Designing a minibinder against the putative conjugal transfer protein TraA

The target, TraA from Lactobacillaceae (possibly a single domain of it), has the sequence: MAIFHMSFQNISAGKMRSAVASASYRSGEKLFSDKEGKNYSYARDVKPETFILTPKNAPDWAKDRQKLWNEVEDKDRKANSRYAKEFNVALPIELSTEEQKELLTTYVQENFVNAGMVADVAIHRDNTDNPHAHVMLTNRPFNPDGTWGLKAKTQYILDENGNKTFTKSGFPRQKKIWLVDWDKKEK

The starting design, a 69-residue minibinder, has the sequence: QKKKKLTAKELWKKYYDAMKAAAKAFNPKNVEETYEEYLARKAKGGDDDDDDDDDDDDKIVHFYGIINQ

Predicted complex (target, then binder):
Amino acid sequence: MAIFHMSFQNISAGKMRSAVASASYRSGEKLFSDKEGKNYSYARDVKPETFILTPKNAPDWAKDRQKLWNEVEDKDRKANSRYAKEFNVALPIELSTEEQKELLTTYVQENFVNAGMVADVAIHRDNTDNPHAHVMLTNRPFNPDGTWGLKAKTQYILDENGNKTFTKSGFPRQKKIWLVDWDKKEK
Amino acid sequence: QKKKKLTAKELWKKYYDAMKAAAKAFNPKNVEETYEEYLARKAKGGDDDDDDDDDDDDKIVHFYGIINQ
């Protein structure tokens, strides 16, 4: 019998939060914030195991934790911008450490990275009774040329013949489509 | 009768599926917009969609479970 716990949140600019600070805290790595002009560093007795997984079209700099999160903050400049999604997941103690990492890595690759997100992974083992991982995920895909894509786009709602549909008022029906959508099937 | 203990492979798969189900519940929904809602969204930032809802950015969504046979 294994205990499952997973939590999700957004990491946003609101209330003076920082993606660089968040990545530094989770990884235990010293990171410089370009926007704030200062270093973040959080001492840790037990260093987390960290790595970055990059999607198709990701530029090489996306593999660098400091560069990655500074680029996110530079792209998302609104006062309430959502920088990242983050989850924390308990790892099943009944699995070996190698099996825990393989489970997490496979899950992250298949469900988030393949959907176009960069995943910044930190595995924490300081409490042997509660191994867990933090994963920070980018909100924007990359375009084929390696530049940041959009978070969302507008798509017309079409009938079975491929024609636009319309409201009673005569406007085209449309929906907001999130481009990094980990439950979305390929077109 | 006696309860069968999960193998590592069975636990791996059940844990994977639980994580996948939890992530699906948090996934942003593609939603129909009225034309009026669309115009309001465009007035905020044009085609580059950085207008996510931030009403409660401190909200943490938790998923708990017990993995058994």
């Amino acid at each position: 019998m294994a205990i499952f716990h997973m939590s999700f949140q957004n990491i946003s600019a609101g209330k003076m939060r920082s993606a660089v600070a968040s990545a530094s805290y989770r990884s235990g790595e010293k990171l410089f914030s370009d926007k704030e002009g200062k270093n973040y560093s959080y001492a840790r007795d037990v260093k987390p195991e960290t790595f970055i997984l990059t999607p198709k079209n990701a530029p090489d700099w996306a593999k660098d934790r400091q560069k990655l999160w500074n680029e996110v903050e530079d792209k998302d400049r609104k006062a309430n911008s959502r920088y990242a999604k983050e989850f924390n997941v308990a790892l099943p103690i009944e699995l070996s450490t190698e099996e825990q990492k393989e489970l997490l890595t496979t899950y992250v690759q298949e469900n988030f990275v393949n959907a176009g997100m960069v995943a910044d992974v930190a595995i924490h083992r300081d409490n042997t009774d509660n191994p867990h991982a933090h994963v920070m995920l980018t909100n924007r895909p990359f375009n084929p040329d390696g530049t940041w894509g959009l978070k969302a786009k507008t798509q017309y709602i079409l009938d079975e013949n491929g024609n636009k549909t319309f409201t009673k008022s005569g406007f085209p029906r449309q929906k907001k489509i999130w481009l990094v959508d980990w439950d979305k099937k390929e077109k | 009768q006696k309860k069968k203990k999960l193998t590592a492979k069975e636990l791996w798969k059940k844990y994977y599926d639980a994580m996948k189900a939890a992530a699906k519940a948090f996934n942003p929904k593609n939603v129909e917009e009225t034309y009026e809602e669309y115009l309001a969204r465009k007035a905020k930032g044009g085609d580059d969609d950085d207008d996510d809802d931030d009403d409660d950015d401190d909200k943490i969504v938790h998923f708990y479970g017990i993995i058994n046979q």

The binder's first helix lies against a largely hydrophobic surface formed by target F4, M6, F8, V89, P92, L103 and Y107, while binder residues 61–67 pair as a strand with target residues 2–8. Between these elements, a loop and a second helix reach target F171–W182, and an aspartate-rich loop meets target R82, R140 and K151. All structures and outcomes here are computed, not measured. Each candidate is made from and compared with the baseline, the best design so far.

1. With K29A, D58M and Y64F, predicted binding is unchanged. M58 trades salt bridges to target K15 and R17 for packing against K15, A29 loses a backbone hydrogen bond to target W178, and F64 still meets target H5. The lost polar contacts seem dispensable, but the starting design remains the baseline.

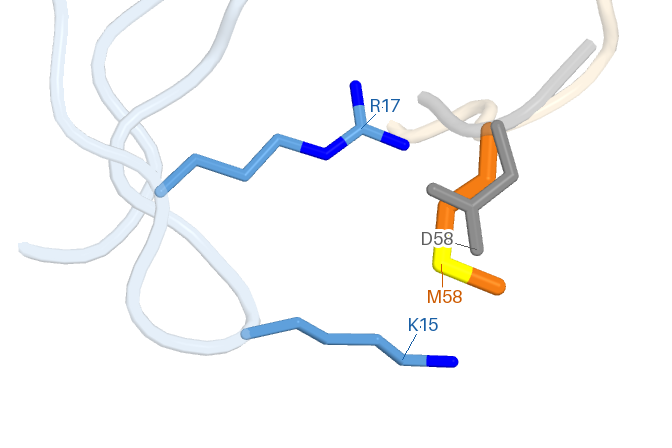
The D58M substitution beside target K15 and R17, with the old side chain gray, the new one orange and target residues blue. These views use one predicted model apiece and draw its polar contacts as dashes; the text follows the consensus of the predictions, so the two can differ.

2. Y15T with Y35Q is predicted to be tolerated, and the baseline stands. In the first helix, Y15 hydrogen-bonds to the backbone of target I3 and A90 and lies against target F4, P92 and L103. Threonine retains only P92 and L103, suggesting that a small, uncharged side chain can suffice. Q35 preserves the contact with target F171.

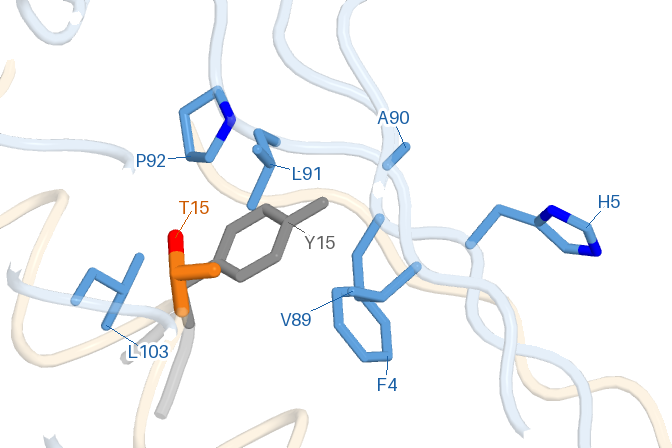
Y15T among target F4, A90, P92 and L103.

3. The candidate carrying Y15D and D53N is inferior by the score. D15 only grazes target F4 and P92, and a carboxylate is probably costly in such nonpolar surroundings. N53 also exchanges a backbone hydrogen bond to target R82 for contact with target N80, so the blame may be shared.

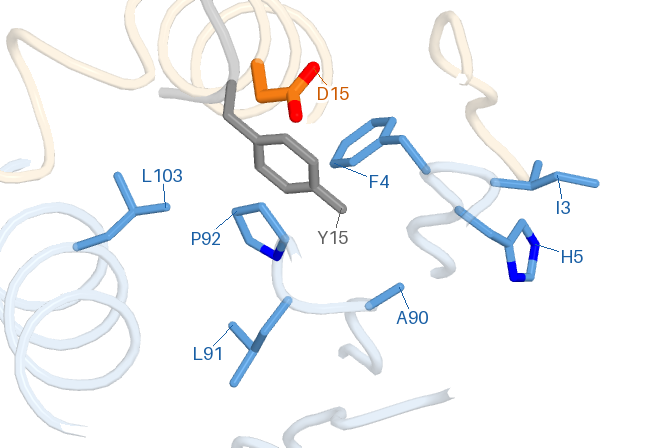
Y15D with target F4, P92 and L103.

4. N27H, Y35I and F63Q leave predicted binding unchanged and are not retained. H27 preserves hydrogen bonds to target D181 and the W182 backbone, and I35 still touches target F171. Q63 gives up packing on target F8 but keeps pairing with target M6, so the backbone may matter more here than the ring.

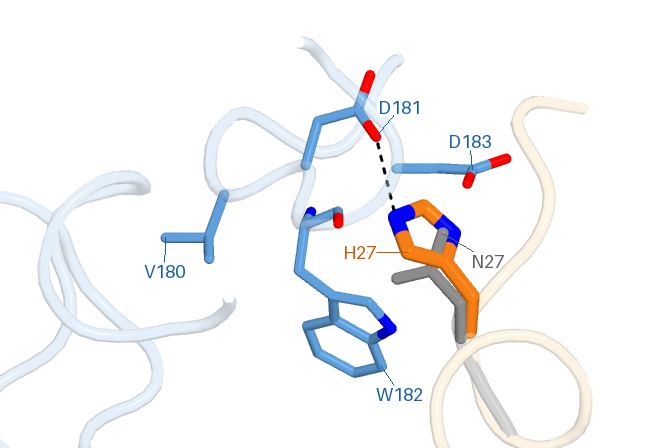
N27H beside target D181, W182 and D183.

5. Predicted binding is improved by D50P with Q69N, and this candidate becomes the baseline. In the acidic loop, D50 forms a salt bridge with target K151 but also sits near negatively charged target D76. Proline gives up both interactions and rests against target A152. Relief of repulsion or a stiffer loop could explain the gain. Position 69 has no persistent contact in either form, although its contribution is not tested separately.

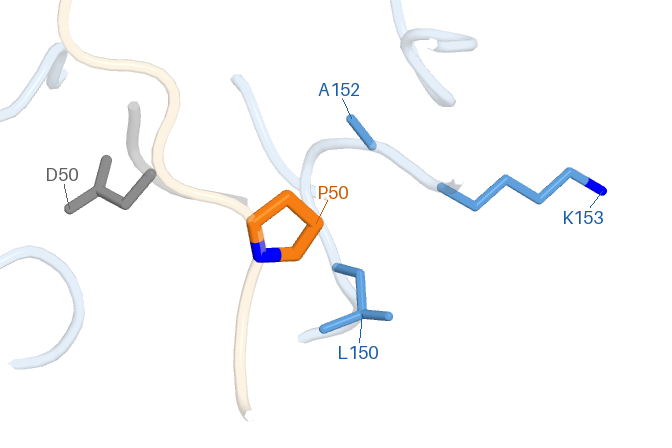
D50P near target L150, A152 and K153, with the old binder laid onto the new pose.

6. Y15P with F26I is predicted to be severely damaging. P15 holds none of the tyrosine's contacts, whereas I26 still meets target F8 and W182. Proline lacks the amide hydrogen needed within a helix and probably distorts this one. Consistent with that, binder L11 leaves target A2 and E94, and binder W12 loses its hydrogen bond to target E102.

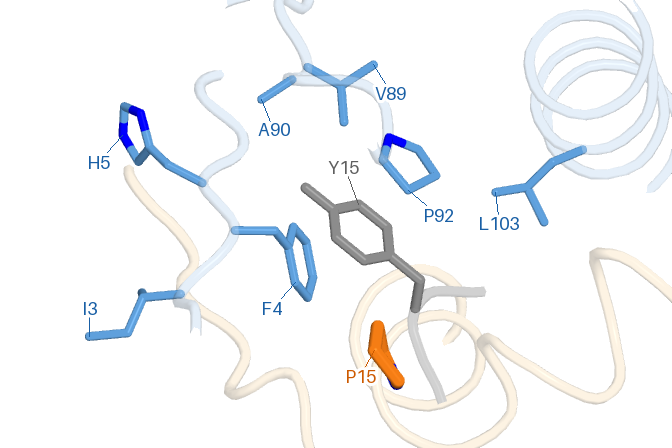
Y15P with target F4, V89, P92 and L103.

7. After F26W, Y38W and I66T, predicted binding is essentially the same. The larger W26 adds target Q9, N10 and K85 to its contacts with F8 and W182. W38 keeps target Q174 but loses T154, and T66 still touches target M1. The broader contact at position 26 brings no evident net gain, and the baseline is kept.

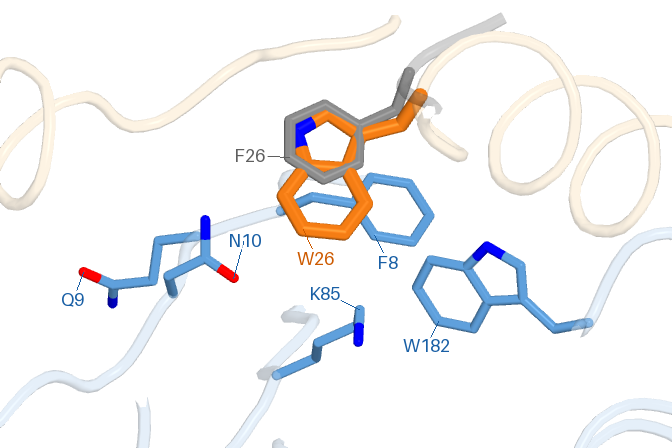
F26W among target F8, Q9, N10, K85 and W182.

8. Y15F, V61I and G65A are predicted to be tolerated, without displacing the baseline. F15 maintains packing on target F4, P92 and L103, so the tyrosine's hydrogen bonds appear unnecessary. I61 and A65 preserve the strand pairing, and the new methyl group of A65 touches target F4.

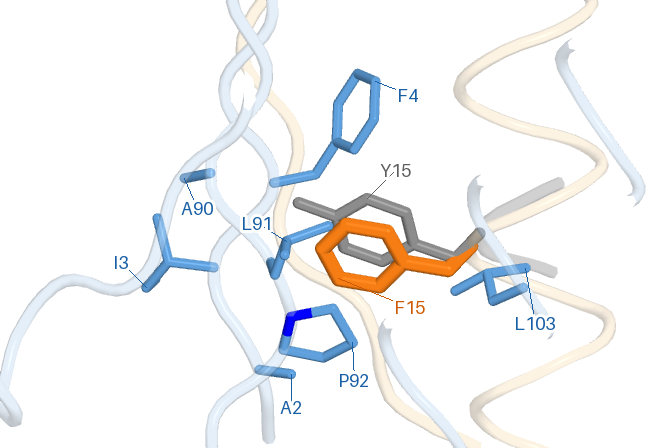
Y15F with target I3, F4, A90, P92 and L103.

9. Combining Y15F, M19F and K24F reduces predicted binding. F19 meets the same target residues as the methionine (F4, M6, V89, L103 and Y107), and F24 stays against target D183. However, F15 shifts from target L103 toward A2, and binder W12 loses target E102. Since Y15F is tolerated in candidate 8, a rigid ring at 19 crowding the helix is a plausible cause, though K24F may contribute.

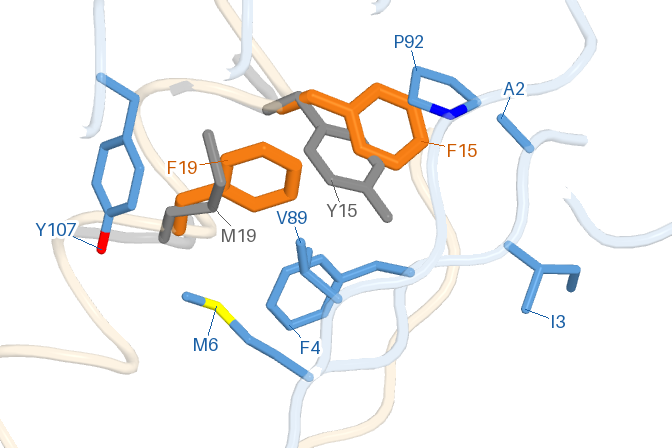
M19F and Y15F against target F4, M6, V89, P92 and Y107.

10. Y15H with I66M is inferior by the score. H15 packs on target F4, P92 and L103 without the tyrosine's hydrogen bonds, just as phenylalanine does in candidate 8, and M66 still meets target M1. The contacts do not explain the decline, although burying a polar imidazole may be unfavorable.

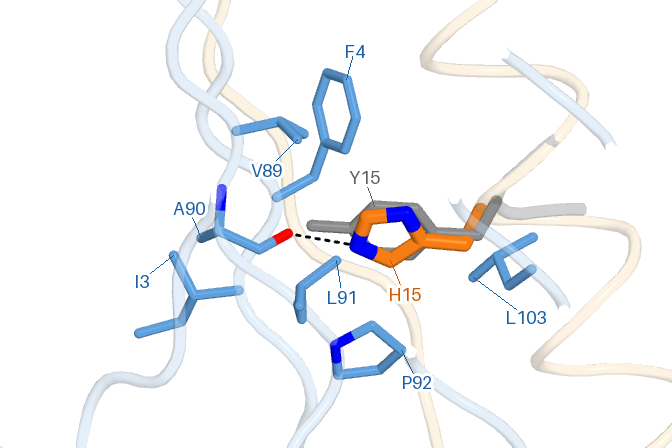
Y15H among target F4, P92 and L103.

11. H62L and F63W together are predicted to be damaging. In the strand, L62 keeps target S7 but loses the hydrogen bond and packing with target H5. W63 remains paired with target M6 while its side chain moves from target F8 to F4. Candidate 4 also loses that F8 contact without penalty, so the missing histidine or the tryptophan's bulk is the likelier cause.

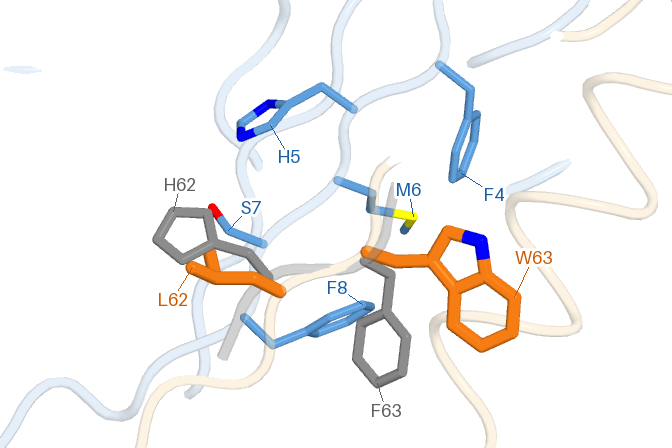
F63W and H62L along target F4, H5, M6, S7 and F8.

12. For K20I, E32R and D49E, predicted binding is unchanged, as is the baseline. The longer E49 reaches a salt bridge with target R140 and a hydrogen bond to the target K151 backbone. R32, however, turns a salt bridge with target R173 into a like-charge encounter, and I20 exchanges a hydrogen bond to target N111 for packing on Y107. Gains and losses may cancel.

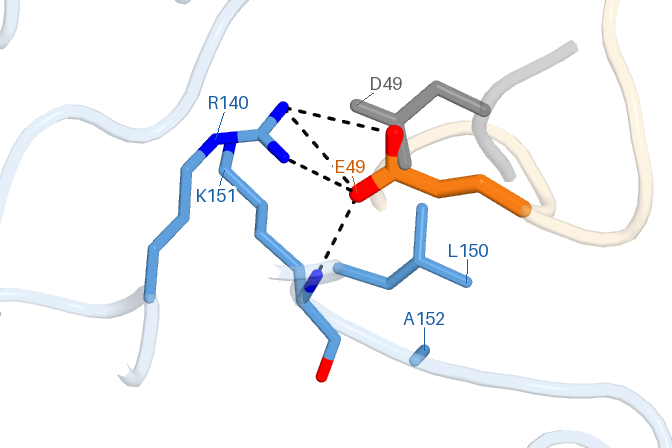
D49E beside target R140, L150 and K151.

13. Predicted binding is reduced with M19L, N27E and I66V. The branched L19 no longer reaches target L103, and binder W12 again loses target E102, as it does alongside F19. E27 replaces a hydrogen bond to target D181 with a negative charge near both D181 and D183. V66 keeps target M1. Poorer helix fit and repulsion are both reasonable explanations.

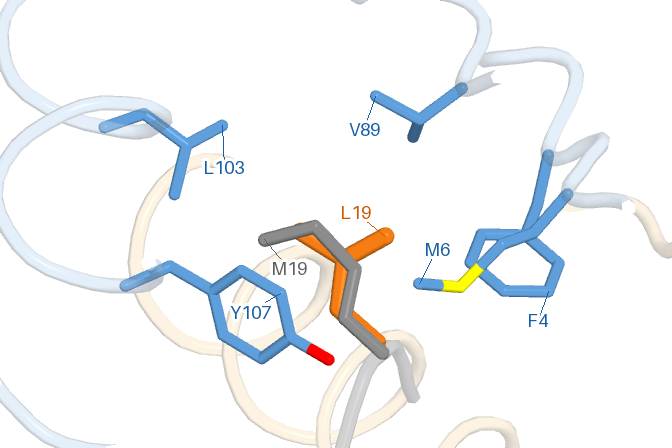
M19L among target F4, M6, V89, L103 and Y107.

14. The combination of D52F, I66W and I67V is inferior by the score. F52 gains packing on target R82 and W178, and W66 adds target I3 to M1. The shorter V67 stays backbone-paired with target A2 but loses side-chain contact with A2 and F4. That loss may outweigh the additions, although no substitution is isolated.

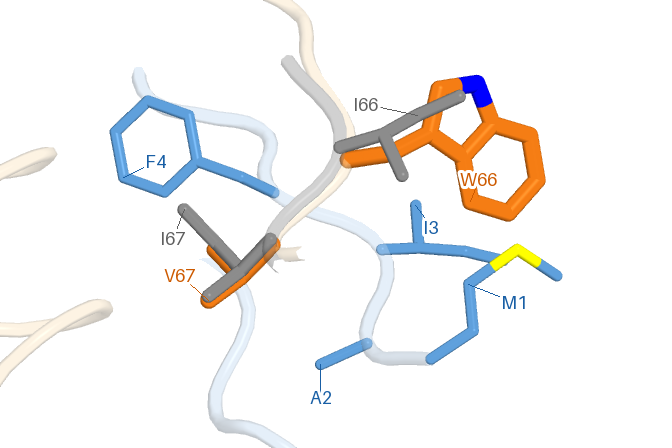
I67V and I66W beside target M1, A2, I3 and F4.

15. A23V, I60A and F63M lower predicted binding. V23 adds target W182 to its contact with F8, and M63 retains target M6 and F8, but A60 largely withdraws from target Q9. That contact also disappears in the tolerated candidate 4, so it is a weak explanation. Valine may fit poorly in the helix, but the contacts leave the cause open.

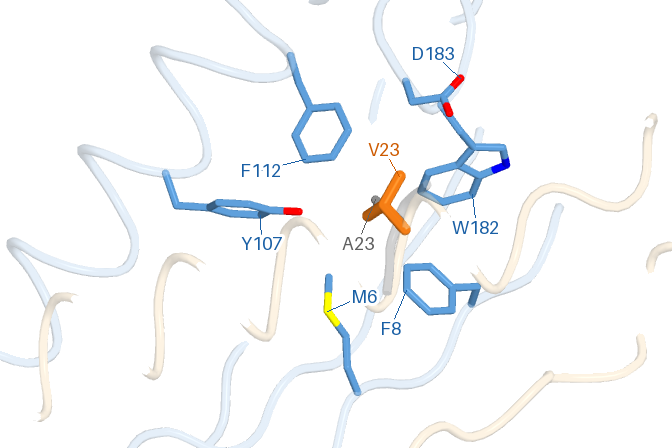
A23V near target F8, F112 and W182.

16. A8G, A18V and E33H are predicted to be damaging as a set. H33 adds a hydrogen bond and packing with target Q174, V18 still touches target F4, and position 8 remains marginal to the interface. Yet binder W12 once more loses target E102. Glycine and valine both favor helices less than alanine does, so the first helix may be unsettled.

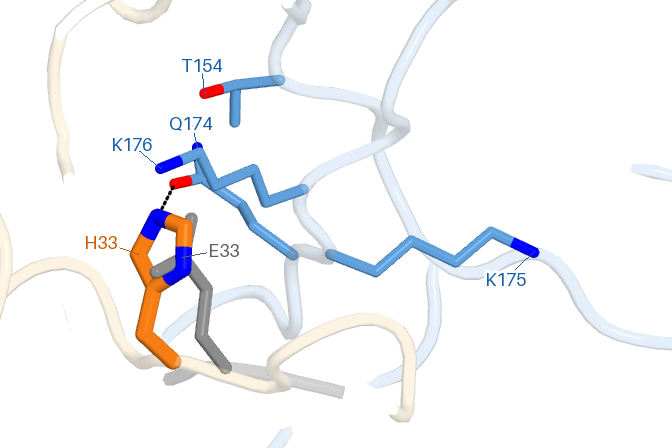
E33H with target T154, Q174, K175 and K176.

17. The candidate with Y15F, N27A and Y38W is superior by the score and becomes the baseline. F15 forgoes the tyrosine's hydrogen bonds and adds target V89 to F4, P92 and L103. A27 drops the hydrogen bond to target D181 but stays against W182, while W38 moves from target T154 and Q174 to F171. Y15F and Y38W each appear earlier in candidates with no predicted gain, so the advantage may come from N27A or from the combination.

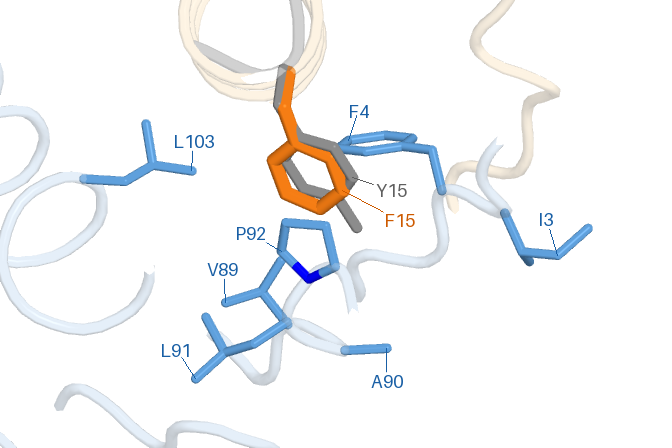
Y15F among target F4, V89, P92 and L103.

Candidate 17 is the best design overall and is predicted, with a confidently modelled interface, to bind better than the start. It carries Y15F, N27A, Y38W, D50P and Q69N: QKKKKLTAKELWKKFYDAMKAAAKAFAPKNVEETYEEWLARKAKGGDDDPDDDDDDDDKIVHFYGIINN

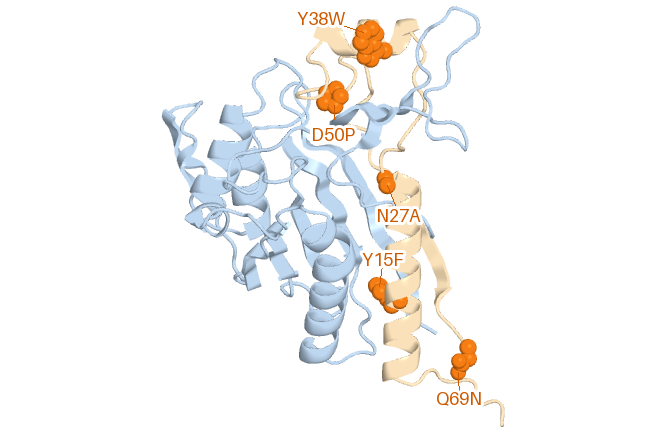
The whole final complex, with the target pale blue, the binder pale orange and side chains that differ from the start as orange spheres.

The predictions favor an intact first helix over the target's hydrophobic surface. Binder position 15 suits phenylalanine or tyrosine and tolerates threonine, whereas candidates with aspartate, histidine or especially proline there fare worse. Flexible methionine appears preferable at 19, and alanine at 18 and 23. W12 should stay against target E102, since every candidate that loses their hydrogen bond is inferior.

The predictions also favor preserving the strand pairing with target residues 2–8, with H62 facing target H5 and I67 covering target A2 and F4. In the middle segment, the best design places alanine at 27 against target W182 and tryptophan at 38 against target F171. Its acidic loop keeps salt bridges to target R82, R140 and K151, with proline at 50. The features to avoid appear to be negative charge at 15 or near target D181 and D183, residues that disturb the first helix, and bulk added merely to enlarge the contact. Because the substitutions are always tested in groups, these preferences for single positions remain inferences.